The site on this MmcQ/YjbR family DNA-binding protein from Eubacteriales posed a problem of mixed chemistry. Aromatic rings and methionines lay among basic and polar side chains, many of them on loops. A binder had to cover the greasy surface without leaving the neighbouring charges and hydrogen-bonding groups cut off from both water and a partner.

The target sequence was: MTGRELTGLCLTWPDAYEDYPFGDEWAVLRHRGTHKIFAMVFEREGKLLMNLKCEPMQAEFWRKVHPQVTPGYHMNKTHWNTIDVNGGLEEETLRGMIDHSWELTAPRERRKSR

The starting design, a helical minibinder of 83 residues, was: SKAEEILELLEKVMASGEPAETIKKALPILVELAAKLVKDEEELKHVLLVIKMRAEGDFGGDVEFIRELTRQIEEAKRRAERR

Co-folded model of the target and the binder:
């Protein structure tokens, strides 16, 4: 998966838009309503990486069970993970992680009932 | 290095438990401190980038704060280029 393909995937979430607040090397995906970042797409050391927000207990669990998941690079490491996108993670698992971040950053009225 | 010291201070500020408004007042101070103390231009750019990323991650919903912080970062970068 390429960075453009990954950014395109993230744009399929409701109210998502693309911004470059850190320069062209860092694509961010934001909510139109809140302007909060729910995904950051970048490359480092030849890897396609993505920062995603995650509930703290879930973040700890995903880091333990997925070798592709590490503490958020340049982000709050309690609330953010970095994902090695092409590191062998199943696509459905990746989509679930994107959805989790999207929900955490969405306005309260848009969050799914659980 | 001075860059590492600023990033350590950023982490302490962001993890301080202080109210969001207090942390938001501290971030421009870190920008100015970085501009004064970090001599290497590439290190300064990196430090300022990390400050902005943390602010966006923690306070990105406050559009006015992010705009003002961004303006201050760009101003600090321009002043450092003239040294």
């Amino acid at each position: 998966m390429t960075g453009r393909e990954l950014t395109g995937l993230c744009l399929t979430w409701p109210d998502a838009y693309e911004d470059y607040p850190f320069g062209d090397e860092w694509a961010v995906l934001r909510h139109r309503g809140t302007h909060k970042i729910f995904a950051m797409v970048f490359e480092r050391e030849g890897k396609l990486l993505m920062n995603l927000k995650c509930e703290p207990m879930q973040a700890e669990f995903w880091r333990k069970v997925h070798p592709q998941v590490t503490p958020g690079y340049h982000m709050n490491k309690t609330h953010w993970n970095t994902i090695d996108v092409n590191g062998g993670l199943e696509e459905e698992t990746l989509r679930g992680m994107i959805d989790h971040s999207w929900e955490l950053t969405a306005p309260r009225e848009r969050r799914k009932s659980r | 290095s001075k860059a590492e010291e600023i990033l350590e201070l950023l982490e302490k500020v962001m993890a301080s438990g202080e109210p969001a408004e207090t942390i938001k007042k501290a971030l421009p101070i870190l920008v100015e401190l970085a501009a004064k103390l970090v001599k290497d231009e590439e290190e300064l750019k990196h430090v300022l980038l990390v400050i902005k990323m943390r602010a966006e991650g923690d306070f990105g919903g406050d559009v006015e704060f992010i705009r003002e912080l961004t303006r201050q970062i760009e101003e600090a970068k321009r002043r450092a280029e003239r040294r």

Binding was never measured, and every structure and outcome here came from a computational prediction.

At the start, the binder's third helix made most of the interface. Its Met53 lay against the target's Phe22, Trp26, Met40 and His74, flanked by binder Leu49 on Phe22 and binder Val50 on His74. The binder's Lys52 hydrogen-bonded to the backbone of target Pro21, its Glu56 formed a salt bridge with target Arg30, and its Arg54 rested on target Met75 and Asn76. Every swap was made in the binder, and each new design was compared with the working design, meaning the best one so far.

The first design changed Met53 to Arg and Arg54 to Val, and the modelled interaction became much weaker. The binder could no longer be placed reliably on the target. A charge in methionine's largely nonpolar surroundings was a likely cause, although valine also had less reach toward target Met75 and Asn76. The starting sequence remained the working design.

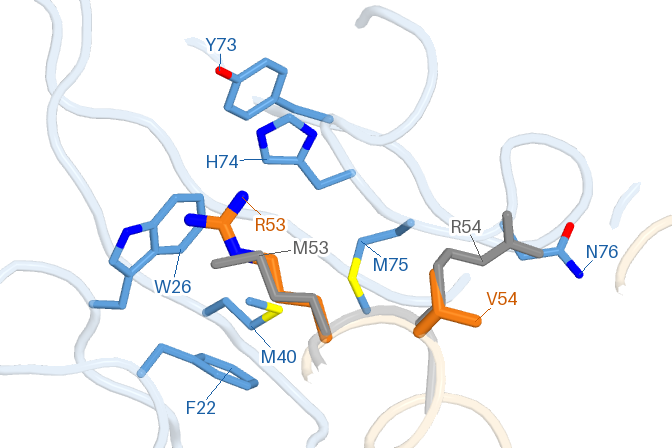
Met53 to Arg and Arg54 to Val are laid onto the earlier pose, with old side chains gray, new ones orange, and target residues, including Phe22, Trp26 and Met75, blue. Here and below, any dashes link polar atoms that lie close in one sampled model; the text goes by what most predictions agree on, which may be fewer bonds.

Swapping Lys52 to Gln and Glu56 to Leu weakened the modelled interaction. Gln52 stayed against target Phe22 but lost the hydrogen bond to Pro21. Leu56 spread over the target's Pro21, Phe22, Val28, Ile37 and Met40, giving up the salt bridge to Arg30, which bonded to the backbone of binder Gly60 instead. Binder Leu49, Met53 and Arg54 each lost some packing. The new hydrophobic contact apparently did not repay these losses.

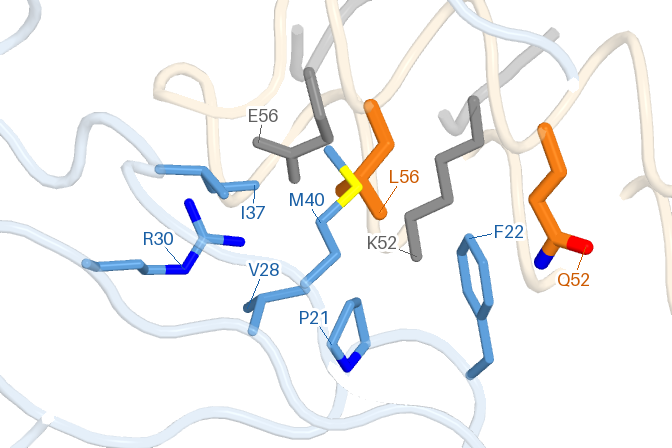
Glu56 to Leu and Lys52 to Gln are shown with target Pro21, Phe22, Arg30 and Ile37.

With Asp58 to Thr and Gly60 to Gln, the predicted interaction was far weaker, and no dependable pose emerged. Asp58 had only grazed target Asn76, and Gly60 the target loop from Thr34 to Lys36, so lost contacts explained little. The binder's loop may have needed glycine's small size or backbone freedom.

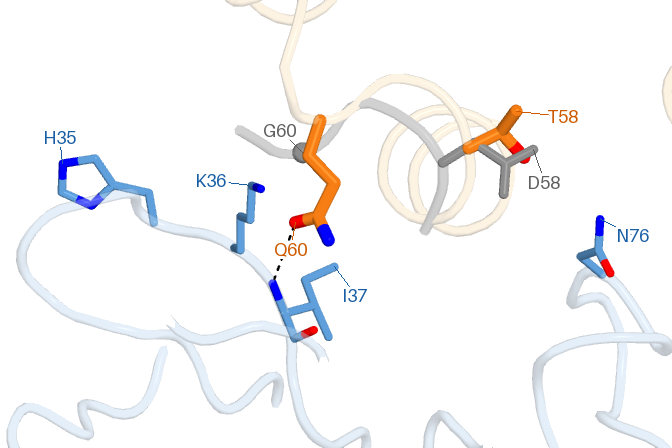
Gly60 to Gln and Asp58 to Thr appear beside target His35, Lys36, Ile37 and Asn76.

Met53 to Leu, paired with Arg54 to Leu, greatly weakened the modelled interaction and left the binder's position uncertain. Leucine kept position 53 hydrophobic, but its branched shape may have fitted between the target's rings less well than a slender, flexible methionine. The swap at 54 could also have contributed.

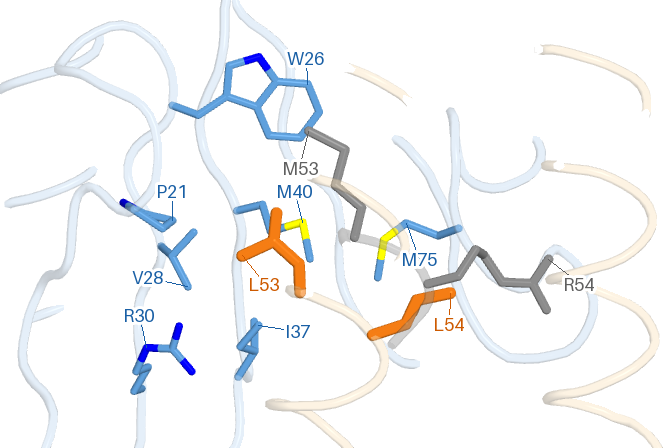
Met53 to Leu and Arg54 to Leu are drawn with target Trp26, Ile37, Met40 and Met75.

When Met53 to Leu came with Gly61 to His, the modelled interaction was again much weaker. No trustworthy arrangement was found. Gly61 had only brushed target Thr34 and Lys36, and the repeated result cast suspicion on Leu53, though replacing a loop glycine carried its own risk.

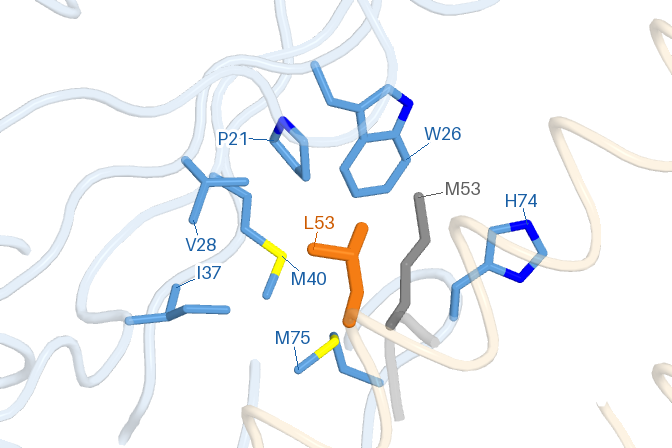
Met53 to Leu is shown among target Trp26, Met40, His74 and Met75.

The next design changed Ala15 to Asn and Ala20 to Glu, and the modelled interaction grew stronger. Neither alanine had made a lasting contact. Asn15, on the first helix, brought an amide just within reach of target Asn76, while Glu20, on the second, found no steady partner. So faint a contact did not explain the gain. Both swaps entered the working design.

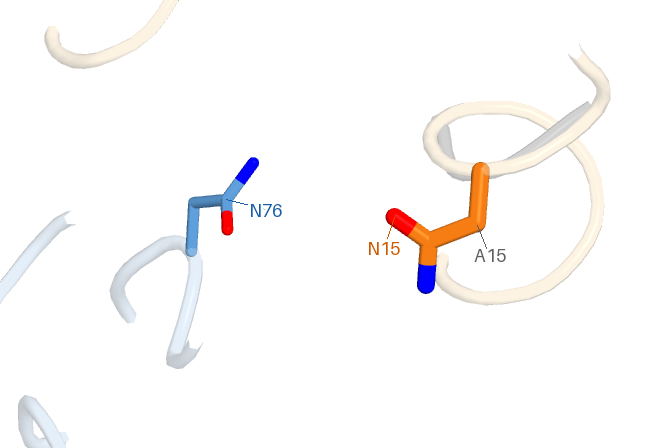
Ala15 to Asn appears next to target Asn76.

Changing Met53 to Ala and Asp58 to Ser made the predicted interaction far weaker, with no credible placement of the binder. Alanine's methyl group presumably left empty much of the space methionine had filled between target Phe22, Trp26, Met40 and His74. The effect of Ser58 could not be separated from this.

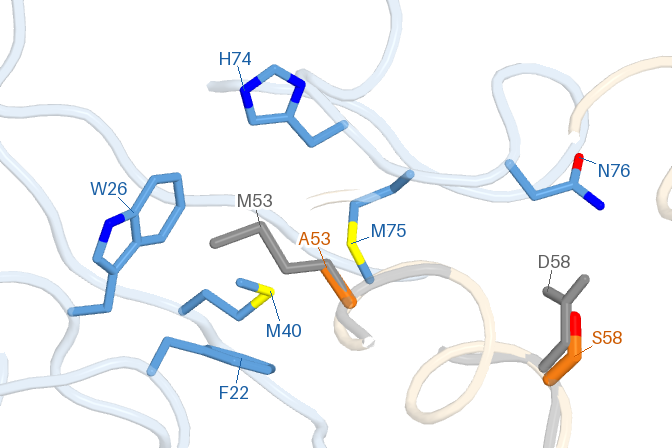
Met53 to Ala and Asp58 to Ser are laid onto the earlier pose near target Phe22, Trp26, Met40 and Asn76.

Met53 to Phe with Glu56 to Val also gave a much weaker modelled interaction and an unresolved pose. A rigid ring may have been too bulky for methionine's place, however aromatic the surroundings. Valine, for its part, could not have kept glutamate's salt bridge to target Arg30.

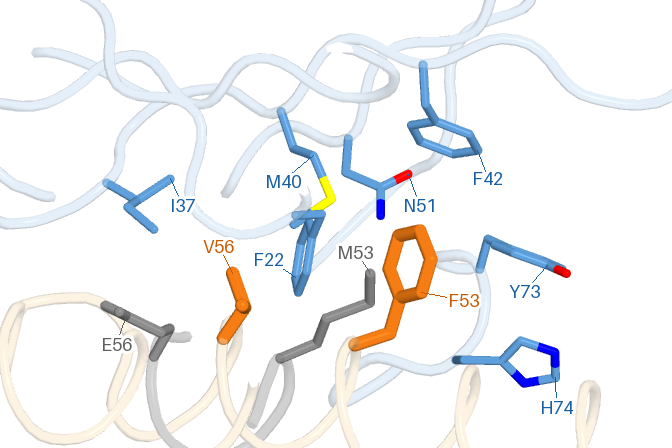
Met53 to Phe and Glu56 to Val are shown with target Phe22, Ile37, Met40 and His74.

After swaps of Met53 to Pro and Arg54 to Ala, the modelled interaction weakened sharply. The prediction settled on no reliable complex. Both long side chains that had rested on the target were gone, and proline, which lacks a backbone amide hydrogen, probably disturbed the binder's main contact helix as well.

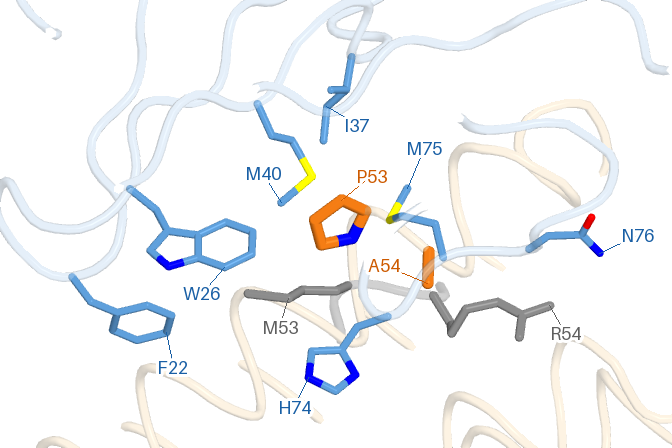
Met53 to Pro and Arg54 to Ala appear with target Phe22, Trp26, Met75 and Asn76.

A design carrying Val50 to Ala and Asp58 to Glu had a far weaker predicted interaction. Ala50 still lay against target His74, and Glu58 still skimmed target Asn76. Binder Met53 even gained contact with target Met75, and the backbones of binder Arg54 and target His74 formed a hydrogen bond. These contacts did not account for the decline.

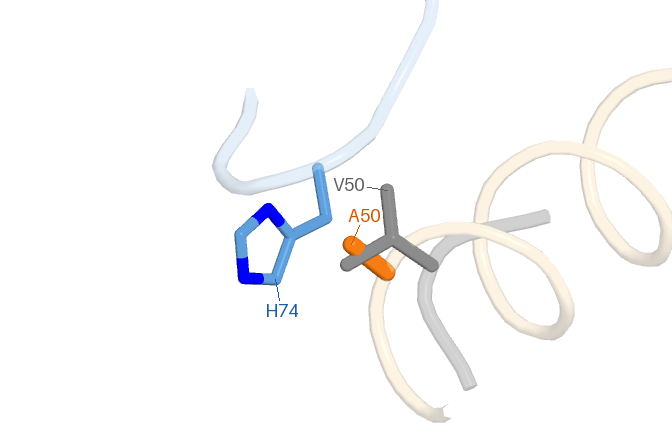
Val50 to Ala is drawn beside target His74.

His46 to Glu and Arg54 to Phe together strengthened the modelled interaction. Phe54 kept arginine's contacts with target Met75 and Asn76 and added His74, suggesting that a flat, nonpolar ring suited this loop. Glu46 lost histidine's faint touch on target His74. On the binder's first helix, Glu11 gained packing and a salt bridge with target Lys77, and Asn15 a hydrogen bond to target Thr78, while binder Glu56 left target Ile37. Neither swap was tested alone, and both were carried forward.

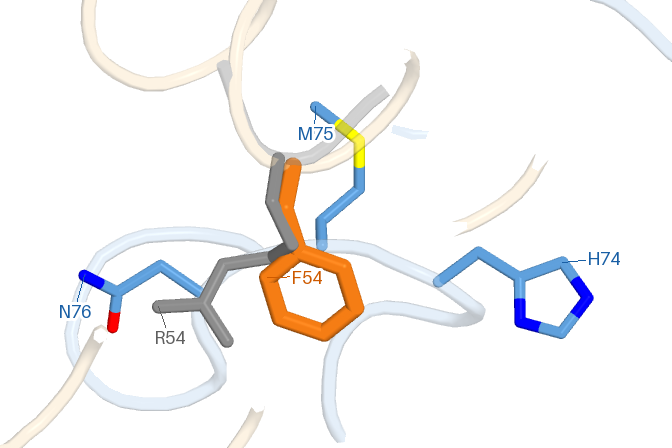
Arg54 to Phe is shown with target His74, Met75 and Asn76.

Swapping Asn15 to Leu and Lys52 to Leu left the modelled interaction weaker than in this new working design. Leu15 only grazed the target loop where asparagine had bonded to Thr78. Leu52 still covered target Phe22 but could not donate a hydrogen bond to the Pro21 backbone. Binder Glu56 regained target Ile37, seemingly too little to offset the lost polar contacts.

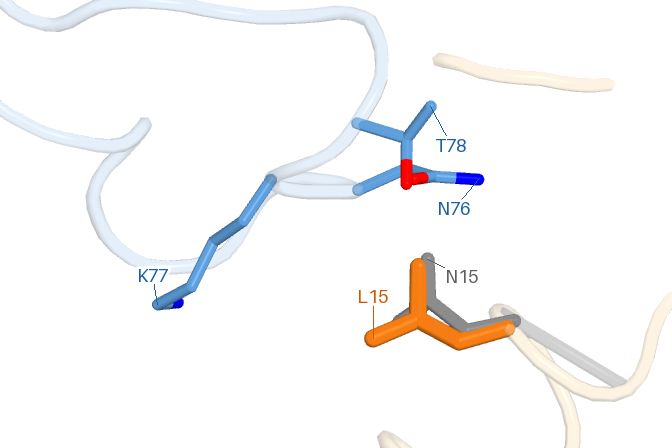
Asn15 to Leu appears alongside target Asn76, Lys77 and Thr78.

With Phe54 to Ile and Asp58 to Trp, the predicted interaction became much weaker. Of the ring's target partners, Ile54 retained only Met75. Asp58 had by now acquired a hydrogen bond to target Asn76, which tryptophan lost while lying against Asn76 and His79. Binder Glu11 also parted from target Lys77. New hydrogen bonds from binder Asn15 and Glu46 apparently could not make up for the altered fit along this loop.

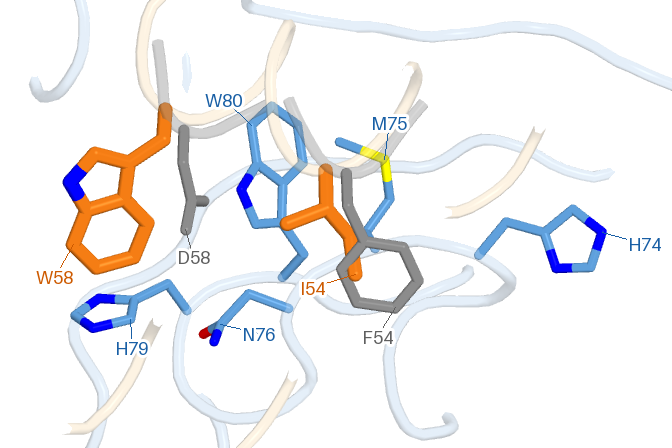
Phe54 to Ile and Asp58 to Trp are drawn with target His74, Met75, Asn76, His79 and Trp80.

Glu56 to Asp, combined with Gly60 to Lys, weakened the modelled interaction greatly, and the binder adopted a different pose. Glutamate had reached target Phe22 and Arg30, whereas the shorter aspartate ended up near the like charge of target Asp19. Lys60 leaned on target His35. Reach may have mattered as well as charge at 56, although the loop swap could equally have moved the binder.

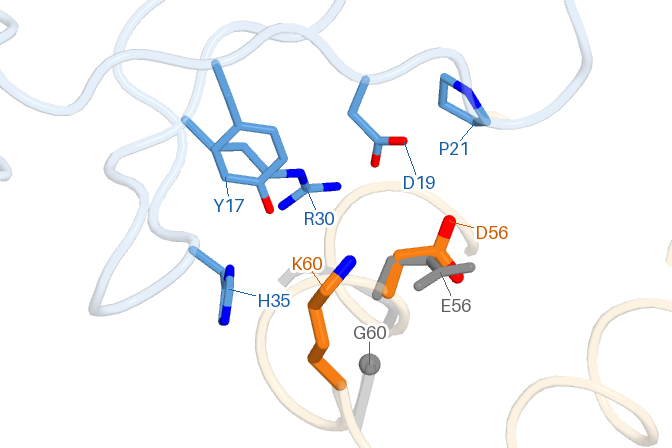
Glu56 to Asp and Gly60 to Lys are shown near target Asp19, Arg30 and His35, with the old binder laid onto the new pose.

Another design took Val50 to Ala and Gly61 to Phe, and its modelled interaction was far weaker. Ala50 remained on target His74, Phe61 met target Lys36, and the third helix picked up further contacts. However, the hydrogen bonds from binder Asn15 to target Thr78 and from binder Asp58 to target Asn76 disappeared. The added packing may have come at the expense of that polar edge.

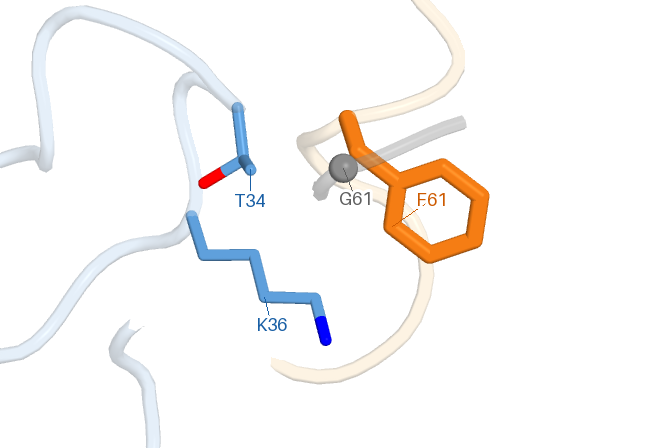
Gly61 to Phe appears with target Thr34 and Lys36.

Changing Asn15 to Lys and Asp58 to His produced a much weaker predicted interaction and shifted the pose. Lys15 merely brushed target Thr78 and His58 had no stable partner, so neither original hydrogen bond survived. Binder Glu4 found target His74, but Glu11 lost target Lys77, and binder Lys52 lost its bond to target Pro21. The short polar side chains had probably helped hold the binder in register.

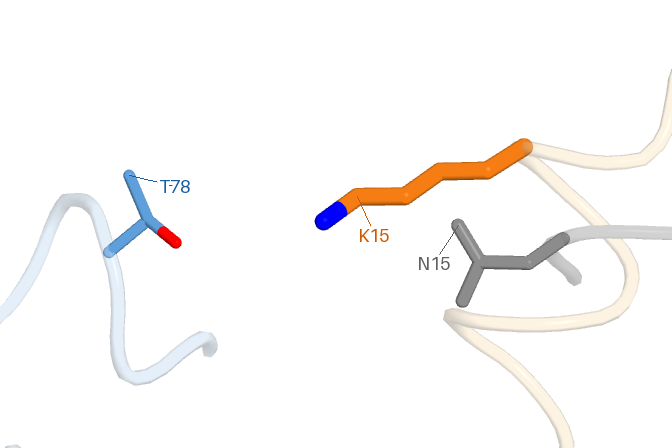
Asn15 to Lys is shown beside target Thr78, with the old binder laid onto the new pose.

Glu46 to Met with Leu49 to Val made the modelled interaction far weaker, leaving no convincing pose. Glu46 had lacked a steady contact, whereas Leu49 had rested on target Phe22. Valine, being shorter and less suited to helices, offered a plausible explanation, but an effect of Met46 could not be excluded.

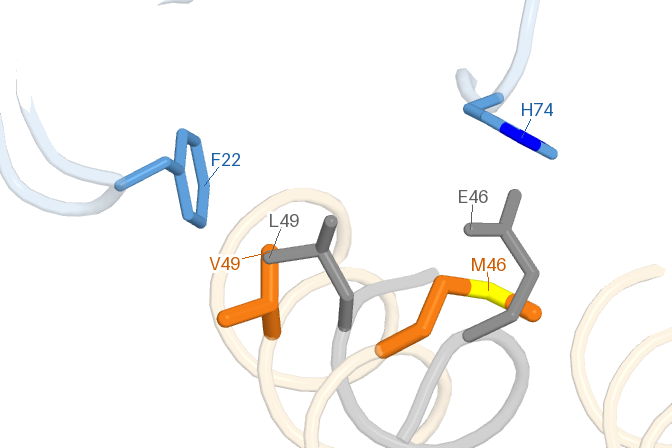
Leu49 to Val and Glu46 to Met are drawn with target Phe22 and His74.

On swapping Val50 to Thr and Gly61 to Gln, the modelled interaction weakened severely. Thr50 kept its packing on target His74 and added a hydrogen bond to it, Gln61 lay against target Lys36, and binder Glu11 lost its packing on target Lys77. These modest changes did not explain so large a drop, which might have reflected a partly buried hydroxyl or a strained binder loop.

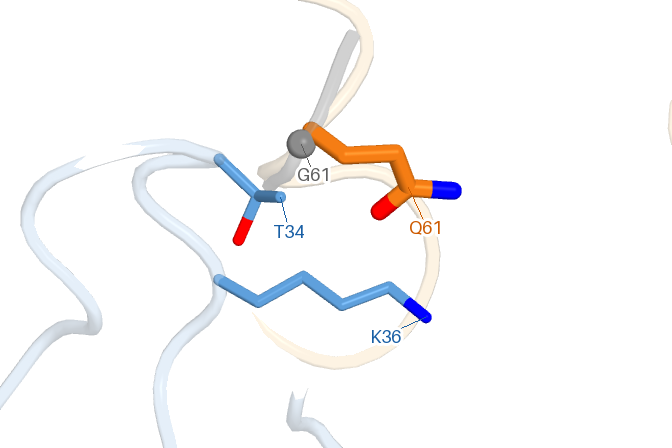
Gly61 to Gln appears near target Thr34 and Lys36.

Lys52 to Arg, together with Phe59 to Leu, made the modelled interaction stronger. Arg52, another long hydrogen-bond donor, preserved lysine's contacts with the target's Pro21 backbone and Phe22. Position 59 had no steady target contact before or after. Binder Glu11 traded its salt bridge and packing with target Lys77 for a bond to that residue's backbone, binder Asn15 added a bond to target Asn76, and binder Glu56 returned to target Ile37. A subtle settling of the helices may have been responsible, and both swaps were kept.

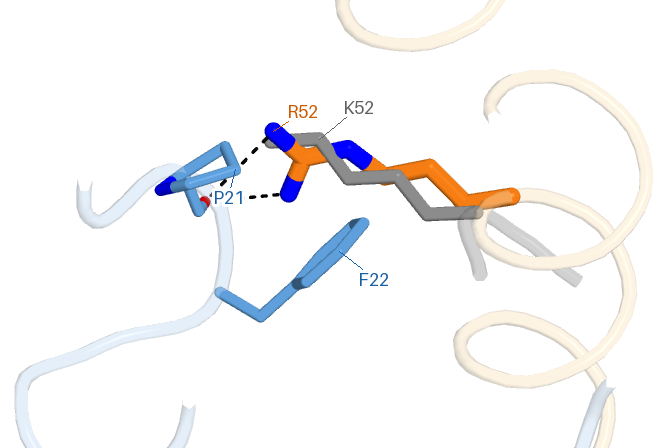
Lys52 to Arg is shown with target Pro21 and Phe22.

That design was the best overall, and its sequence was: SKAEEILELLEKVMNSGEPEETIKKALPILVELAAKLVKDEEELKEVLLVIRMFAEGDLGGDVEFIRELTRQIEEAKRRAERR

It carried Ala15 to Asn, Ala20 to Glu, His46 to Glu, Lys52 to Arg, Arg54 to Phe and Phe59 to Leu. Its modelled interaction was much stronger than that of the starting design, and its interface was predicted with confidence. In this complex, binder Glu46 also hydrogen-bonded to target His74, and binder Asp58 to both Asn76 and Trp80 of the target.

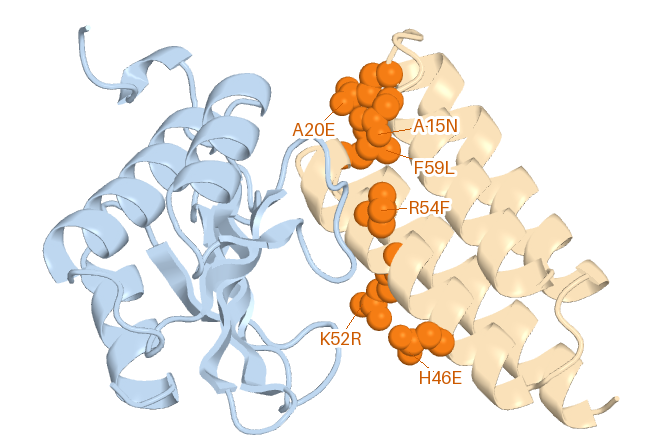
The whole final complex is shown with the target pale blue, the binder pale orange, and side chains that differ from the start as orange spheres.

Because the swaps came in pairs, preferences at single positions remained inferences. The predictions favored a nonpolar centre on the binder's third helix: a flexible methionine at 53 among target Phe22, Trp26, Met40 and His74, leucine at 49, valine at 50, and an aromatic ring at 54 across target His74 to Asn76. Around it they favored polar side chains matched in length to their partners. On one side, these were a long basic donor at 52 for the target's Pro21 backbone and glutamate at 56 for target Arg30. On the other, binder Glu11, Asn15 and Asp58 hydrogen-bonded along the target stretch from Asn76 to Trp80.

The changes to avoid, on these predictions, were replacing binder Met53 or Asp58, shrinking the side chains at 49 and 50 or making 50 polar, exchanging the surrounding hydrogen-bonding groups for hydrophobic ones, and adding side chains at binder Gly60 or Gly61. Every design that included such a change had a weaker modelled interaction, even when it made new contacts.